Client: My target is a Streptomyces killer toxin-like beta/gamma crystallin domain-containing protein from an unclassified Amycolatopsis: MSIVIPVGVAEATDIVPCAGRDDFLNITVHPINDSSYEQCFANAGVHSVYNKWGNGGAMWLDKFWTGNNRVQWYGDGRWQPENPVDKWVLFSFPGHPGGVRIEQIRIL

My starting nanobody is: QVKLQQSGGGLVQPGGSLRLSCAASESISYGTAMGWYRQAPGNQRELVATIGFRGYPNYADSVKGRFTISRDNAKNTVYLQMNNLEPGDTAVYYCNLKLDATDGDPPEYWGQGTQVTVSS

This is the structural model for those sequences.
């Protein structure tokens, strides 16, 4: 009997307290019609971005700080930017006041 | 156009201290990344210290406990306090400022460089 282990189940365990630190990846996100909040990540890999209150709705990325990481996000059907955002960068979306669609974020 | 003006540096004996300063020509805000890099002859430029959008310092392992980065937003200035200097700290030190990225690489500015020499 073979057991299939689901891939990607560990994303919620990869979130770390931001703790005022600048070396973590720090994303500012919001669900539709709701307040923005921060989430932080410390480990390489692909992390799912979902509402921390668990209701499964679409998430919007307002900005992110890369810290000690090289970073891409997945939204609108693609990983972006094509050339990853380098370490120690604040990336923002002035042309998108409501943020951009995000489903996943990657630390390379 | 942001200009970064560095000051400090010079010749010091091992165990000595220096303080580097880097003043920006325009207002800097909380969220702008600033840092110090150094380059010795024949080596790649390397990160020494950075201070990010929350003001939390980060250091290369080689300088932890000896160097302190700080920022005074009222003076648009970043500092590097270098204590207990070693000959291996000899390099040209560069101040760096990154503004927010919005489409690709962030606008990035470098100071003119200042020589630090630690001689035995």
């Amino acid at each position: 009997m073979s057991i299939v282990i689901p891939v990607g189940v560990a994303e919620a365990t990869d979130i770390v307290p931001c703790a005022g630190r600048d070396d973590f990846l720090n994303i500012t996100v919001h669900p539709i019609n709701d307040s923005s909040y921060e989430q932080c990540f410390a480990n390489a890999g692909v992390h799912s971005v979902y509402n921390k209150w668990g209701n499964g709705g679409a998430m919007w990325l307002d900005k992110f700080w890369t810290g000690n990481n090289r970073v891409q996000w997945y939204g609108d059907g693609r990983w972006q930017p094509e050339n990853p955002v380098d370490k120690w960068v604040l990336f923002s979306f002035p042309g998108h006041p409501g943020g951009v669609r995000i489903e996943q974020i990657r630390i390379l | 156009q942001v200009k970064l003006q560095q000051s400090g540096g010079g010749l010091v004996q091992p165990g000595g201290s220096l303080r580097l300063s880097c003043a920006a020509s325009e207002s800097i805000s909380y969220g702008t990344a600033m840092g110090w890099y150094r380059q010795a002859p024949g080596n790649q430029r390397e990160l020494v210290a950075t201070i990010g959008f929350r003001g939390y310092p980060n250091y290369a392992d080689s300088v932890k406990g000896r160097f302190t980065i700080s920022r005074d937003n009222a003076k648009n200035t970043v500092y590097l306090q270098m204590n207990n200097l070693e000959p291996g700290d000899t390099a040209v030190y560069y101040c760096n400022l990154k503004l927010d990225a919005t489409d690709g690489d962030p606008p990035e500015y470098w100071g003119q460089g200042t020589q630090v020499t630690v001689s035995s």

How does it sit?

Consultant: The structures and binding changes here are all computed, with no confirmation by measurement. Numbering runs sequentially along each chain.

The binder's CDR2 backbone hydrogen-bonds to target Asp22 through Gly52, Arg54, Gly55 and Tyr56, while Arg54 also forms a salt bridge with target Glu38. Binder Ala33 and Phe53 meet target Trp65, and binder Thr50 and Asn58 meet target Trp88. In CDR3, Ala101 pairs backbone to backbone with target Leu90 and Ser92.

Client: Any binding penalty from A101V+T102Y?

Consultant: Yes, a large predicted penalty. No reliable pose emerges. Larger side chains may disrupt Ala101's backbone pairing or Thr102's fit against target Pro94, but neither substitution is isolated.

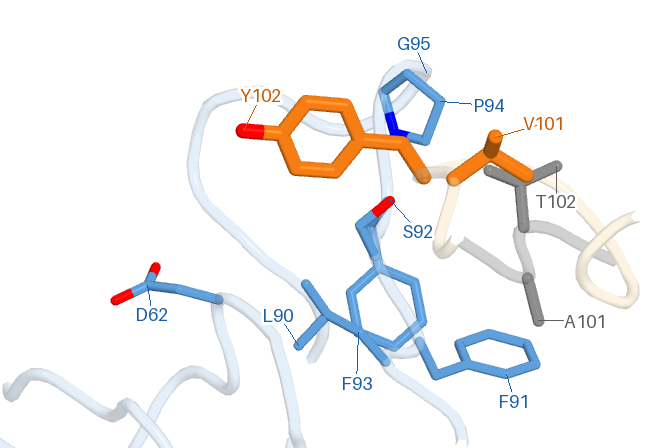
A101V+T102Y laid onto the starting pose near target Leu90, Ser92 and Pro94, with old side chains gray, new ones orange and target residues blue. In every panel, a dashed line is a polar contact in that particular model; the text follows the consensus of the predictions, so the two can differ.

Client: True or false: D100E would outperform the starting design in binding.

Consultant: True, it is predicted to. Glutamate keeps the contact with target Leu90 and adds a hydrogen bond to target Ser92, probably through its extra reach. Binder Lys98 also gains a bond to target Lys87's backbone. This becomes the parent, the best design so far, on which substitutions are made.

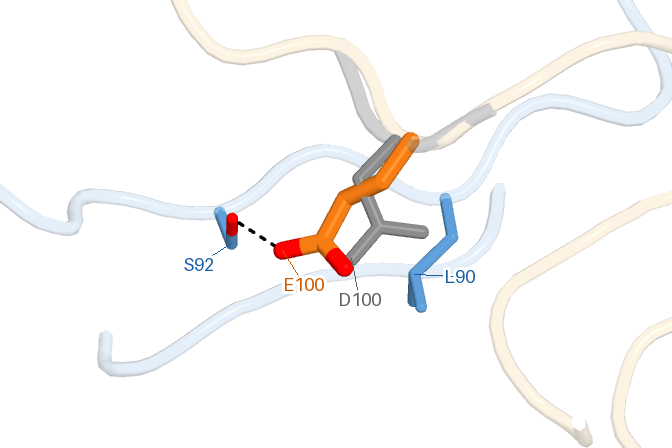
D100E beside target Leu90 and Ser92.

Client: Say what R54F+K98S does to the interaction.

Consultant: It loosens the modelled interaction greatly, leaving no dependable pose. The side chains bonding to target Glu38 and Lys87 disappear together, so I can't apportion blame.

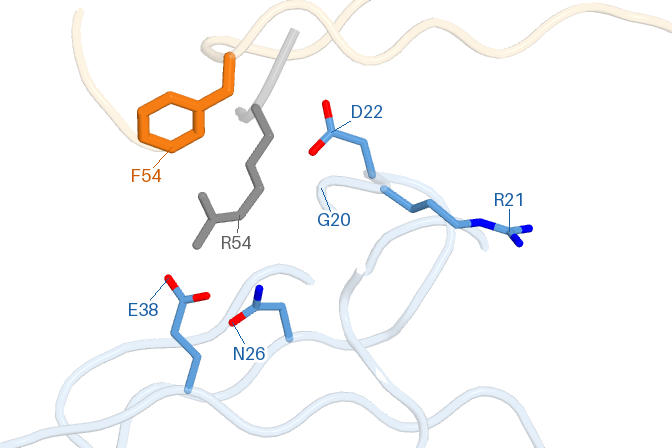
R54F laid onto the parent's pose near target Asp22 and Glu38.

Client: Does E100I+D103L render the binder less effective?

Consultant: Yes, far less effective in the prediction. Isoleucine still touches target Leu90 and Ser92, but its side chain cannot hydrogen-bond. That loss may matter, though binder position 103, which only grazes target Phe91 either way, could contribute.

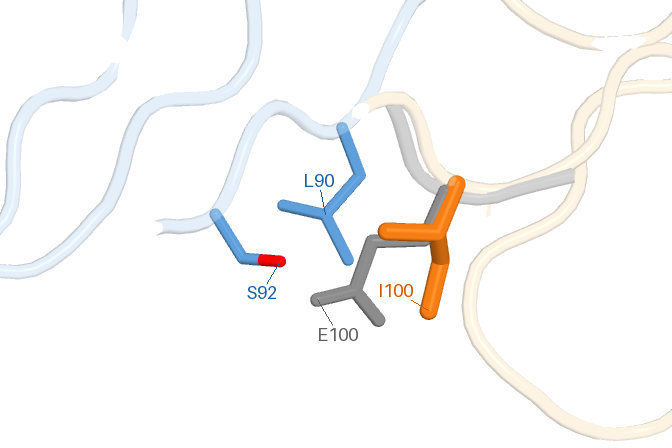
E100I beside target Leu90 and Ser92.

Client: Does Y56H+P106F enhance binding?

Consultant: Yes, it enhances predicted binding and becomes the parent. Binder His56 keeps the backbone bond to target Asp22 but leaves Arg21. Binder position 106 trades target Val89 for Val85 and Phe91, and binder Lys98 loses its hydrogen bond. The new hydrophobic packing may help, but either substitution could be responsible.

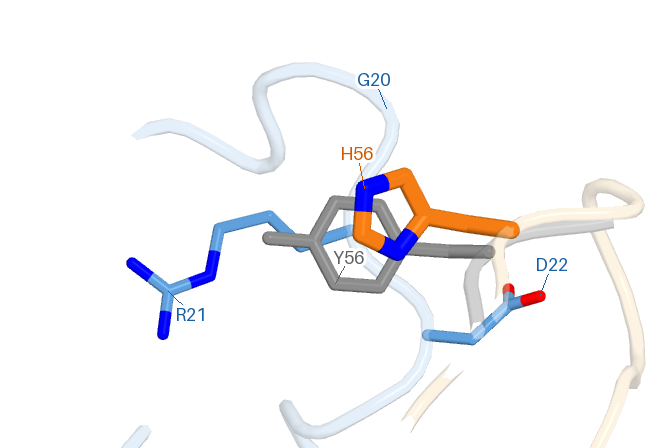
Y56H beside target Arg21 and Asp22.

Client: Any binding penalty from R54L?

Consultant: Yes, a heavy one is expected. Leucine touches target Trp65 but loses both the Glu38 salt bridge and the backbone bond to Asp22. That hydrophobic contact apparently cannot make up for releasing the target's loop.

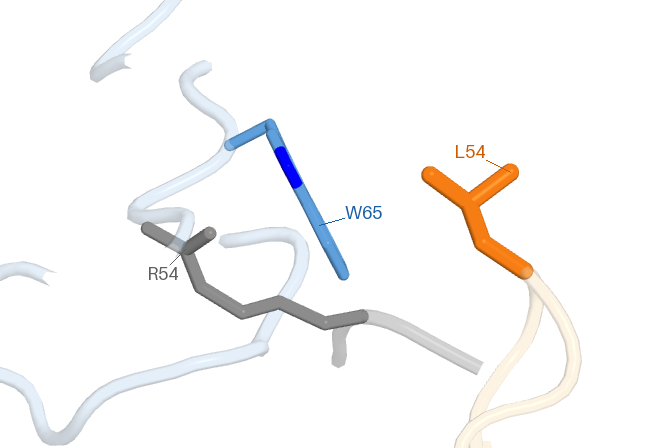
R54L near target Trp65, with the parent laid onto the variant's pose.

Client: True or false: F53I+R54F would outperform the parent.

Consultant: True, by prediction, and it becomes the parent. Binder Phe54 gives up the salt bridge but keeps the backbone bond to target Asp22 and spreads across target Gly20, Asn26 and Trp65. Binder Ile53 adds another backbone bond to Asp22. The earlier R54F+K98S setback may therefore reflect K98S or the different neighbors.

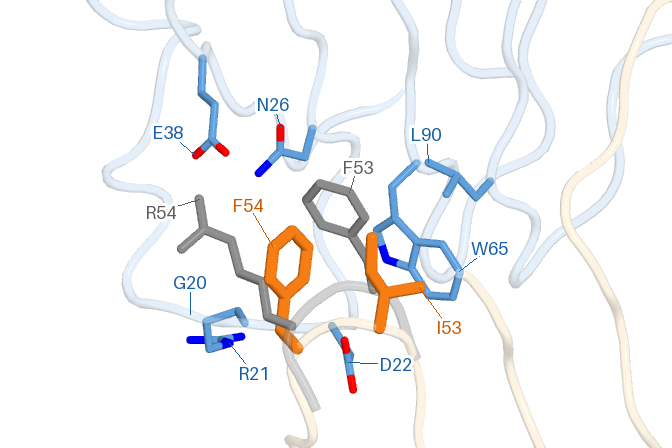
F53I+R54F among target Gly20, Asp22, Asn26 and Trp65.

Client: What does I53W+N58T do to the interaction?

Consultant: It sharply loosens the computed interaction. The pose shifts: binder residue 53 leaves target Asp22 and Trp65 for Leu90, and binder residues 33, 50 and 58 lose target Trp88. Tryptophan may be too bulky here, though N58T could share the blame.

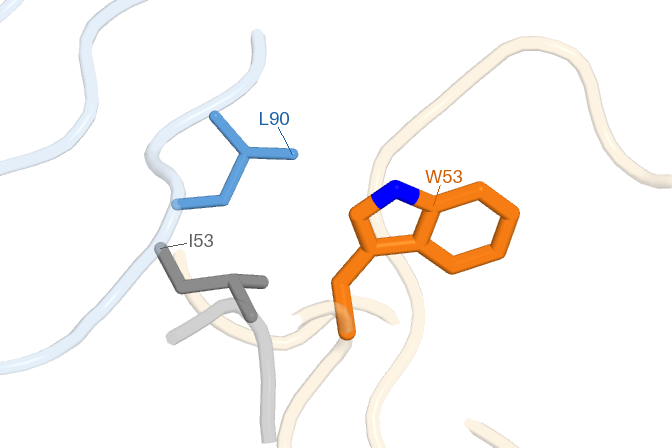
I53W near target Leu90, with the parent laid onto the variant's pose.

Client: Does G31S+G52T make the binder less effective?

Consultant: Yes, much less, as modelled. Binder Thr52 hydrogen-bonds to target Asp22 and touches Trp65 and Trp88, but binder Ile53 loses its hold on Asp22 and Trp65, suggesting crowding. Binder position 31, previously just brushing target Leu90, has no stable contact.

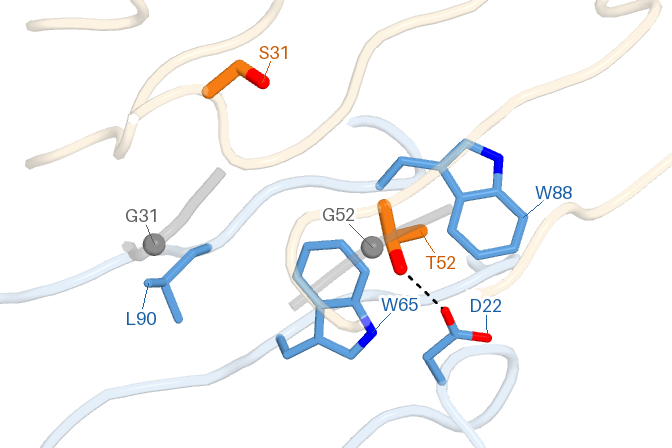
G31S+G52T near target Asp22, Trp65, Trp88 and Leu90.

Client: Does K98Y+E100Y enhance binding?

Consultant: No, predicted binding falls steeply, and the pose is uncertain. Two bulky rings replace flexible side chains that hydrogen-bond to target Lys87 and Ser92, and perhaps cannot fit the same space.

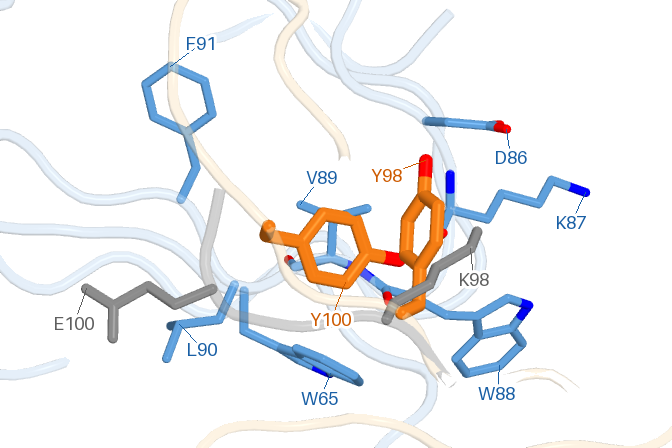
K98Y+E100Y laid onto the parent's pose near target Lys87, Trp88 and Leu90.

Client: Any binding penalty from G31N+G52T?

Consultant: Yes, a severe predicted penalty, with no trustworthy pose to explain it. G52T recurs, which casts suspicion on replacing the glycine beside target Asp22, but binder Gly31 changes both times too.

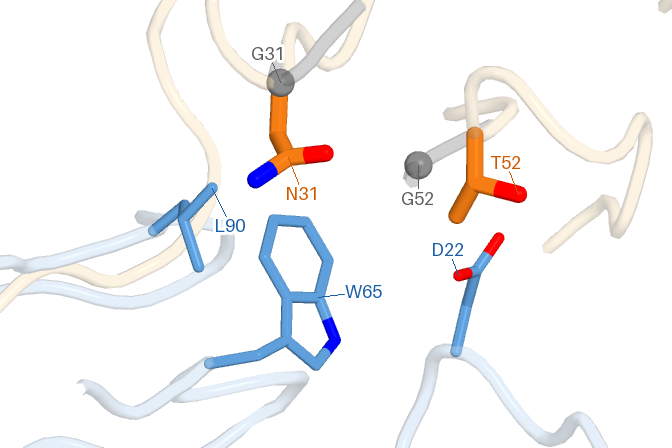
G31N+G52T laid onto the parent's pose near target Asp22, Trp65 and Leu90.

Client: True or false: I53R+F54R would outperform the parent.

Consultant: False, it is expected to underperform. Binder Arg54 regains the salt bridge to target Glu38, but both positions lose target Trp65, and binder Arg53 lacks the backbone bond to Asp22. Charge pairing seems insufficient compensation.

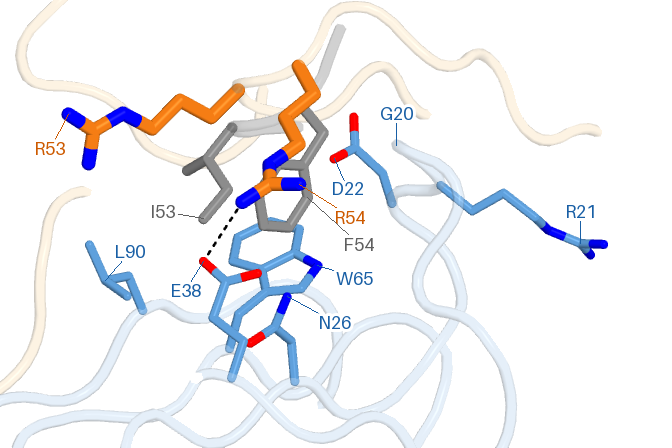
I53R+F54R near target Asp22, Glu38 and Trp65.

Client: Say what I53A+N58L does to the interaction.

Consultant: It loosens it greatly in the model. Binder Leu58 keeps target Trp88 and adds Asp23, while binder Ala53 loses its backbone bond to target Asp22. Either that loss or a greasy side chain beside a carboxylate could be costly.

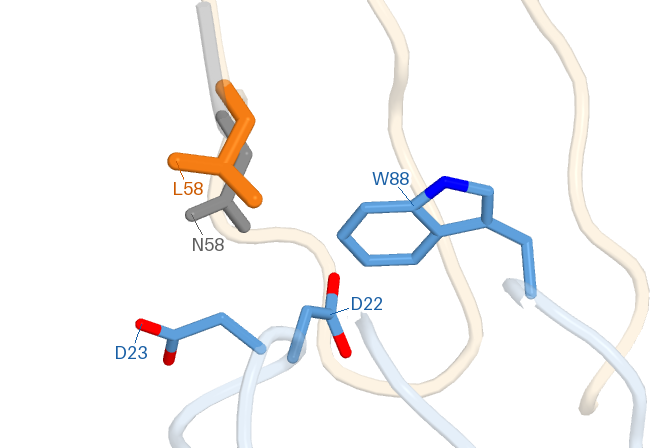
N58L beside target Asp23 and Trp88.

Client: Does G52M+F54M render the binder less effective?

Consultant: Yes, computed binding is far weaker. The binder shifts, its Met52 meets target Trp65, and positions 52 through 55 all lose their backbone bonds to target Asp22. A side chain at 52 may push the loop away.

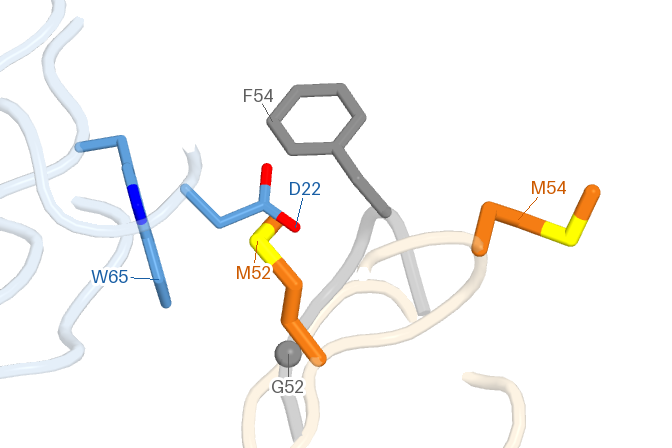
G52M+F54M near target Asp22 and Trp65, with the parent laid onto the variant's pose.

Client: Does G52Q+I53L enhance binding?

Consultant: No, it greatly reduces predicted binding, and no convincing pose remains. Both positions bond to target Asp22 in the parent, so a distorted loop is plausible.

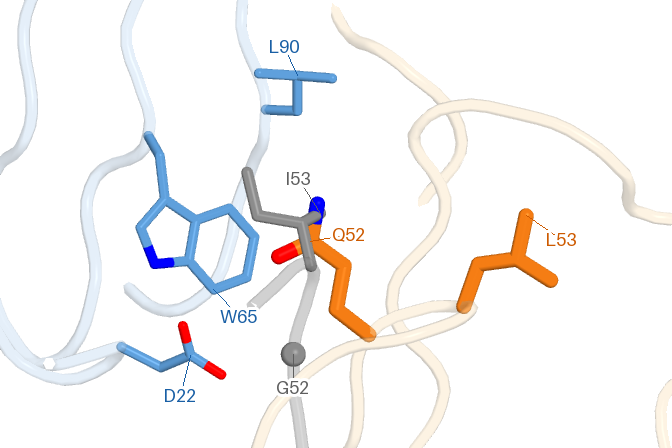
G52Q+I53L near target Asp22 and Trp65.

Client: Any binding penalty from I53V+F54W?

Consultant: Yes, a penalty is predicted. Both residues keep the same target partners, including Asp22 and Trp65, so the contacts don't explain it.

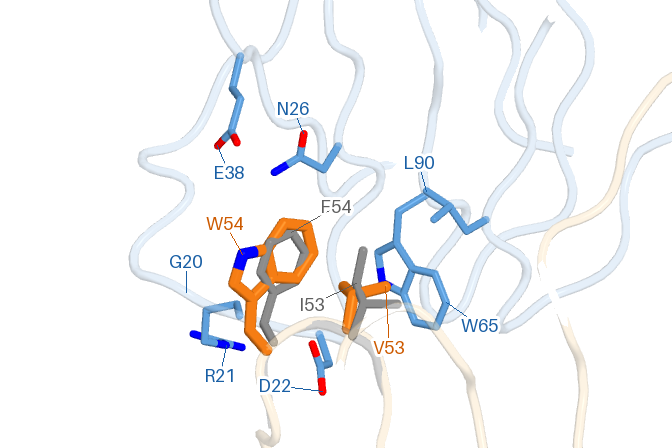
I53V+F54W among target Gly20, Asp22, Asn26 and Trp65.

Client: True or false: G52M+A101L would outperform the parent.

Consultant: False, it is expected to fall far short, with no settled pose. Both substitutions enlarge small residues whose backbones bond to the target, at Asp22 and at Leu90 and Ser92, possibly preventing a close approach.

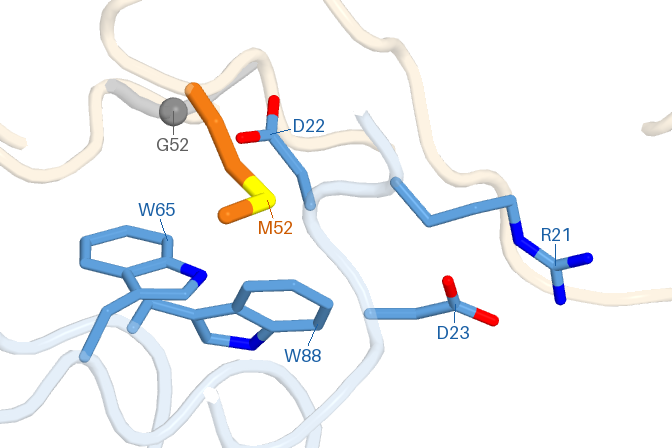
G52M laid onto the parent's pose near target Asp22, Trp65 and Trp88.

Client: What does F54H do to the interaction?

Consultant: Nothing notable; the predicted interaction holds, and the parent stays. Histidine loses target Asn26 and Trp65 but keeps the backbone bond to Asp22 and adds another hydrogen bond there, apparently an even trade.

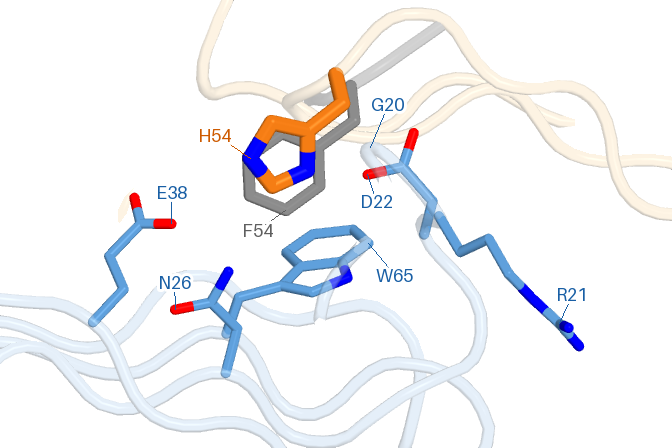
F54H near target Gly20, Asp22, Asn26 and Trp65.

Client: Which design comes out best overall?

Consultant: The one carrying F53I+R54F+Y56H+D100E+P106F, predicted to bind far better than the start, with a confidently modelled interface: QVKLQQSGGGLVQPGGSLRLSCAASESISYGTAMGWYRQAPGNQRELVATIGIFGHPNYADSVKGRFTISRDNAKNTVYLQMNNLEPGDTAVYYCNLKLEATDGDFPEYWGQGTQVTVSS

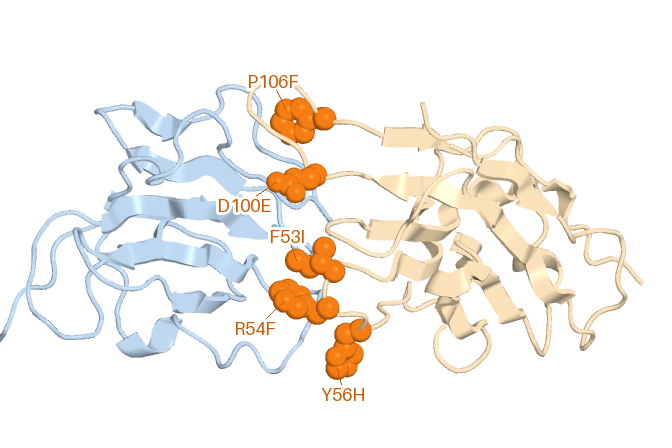
The final complex, with the target pale blue, the binder pale orange and side chains that differ from the start as orange spheres.

Client: What does this target want from a binder?

Consultant: The predictions favor a CDR2 whose backbone, from positions 52 to 56, cradles target Asp22. That goes with glycine at 52, isoleucine at 53, phenylalanine or histidine at 54, and histidine at 56. The salt bridge to target Glu38 is dispensable. Nearby, binder Ala33, Leu47, Thr50 and Asn58 cover target Trp88, while binder Ala33, Ile53 and Phe54 cover target Trp65.

In CDR3, they favor glutamate at 100 to reach target Ser92, the only gain traced to a single substitution. They also appear to favor lysine at 98, a small residue at 101 for backbone pairing, and phenylalanine at 106 against target Val85 and Phe91.

Avoid leucine at 54. On the less certain evidence of paired substitutions, also avoid enlarging binder Gly52 or Ala101, putting tryptophan at 53 or 54, or placing bulky hydrophobic residues at 100. Extra packing seems a poor bargain when it costs those backbone hydrogen bonds.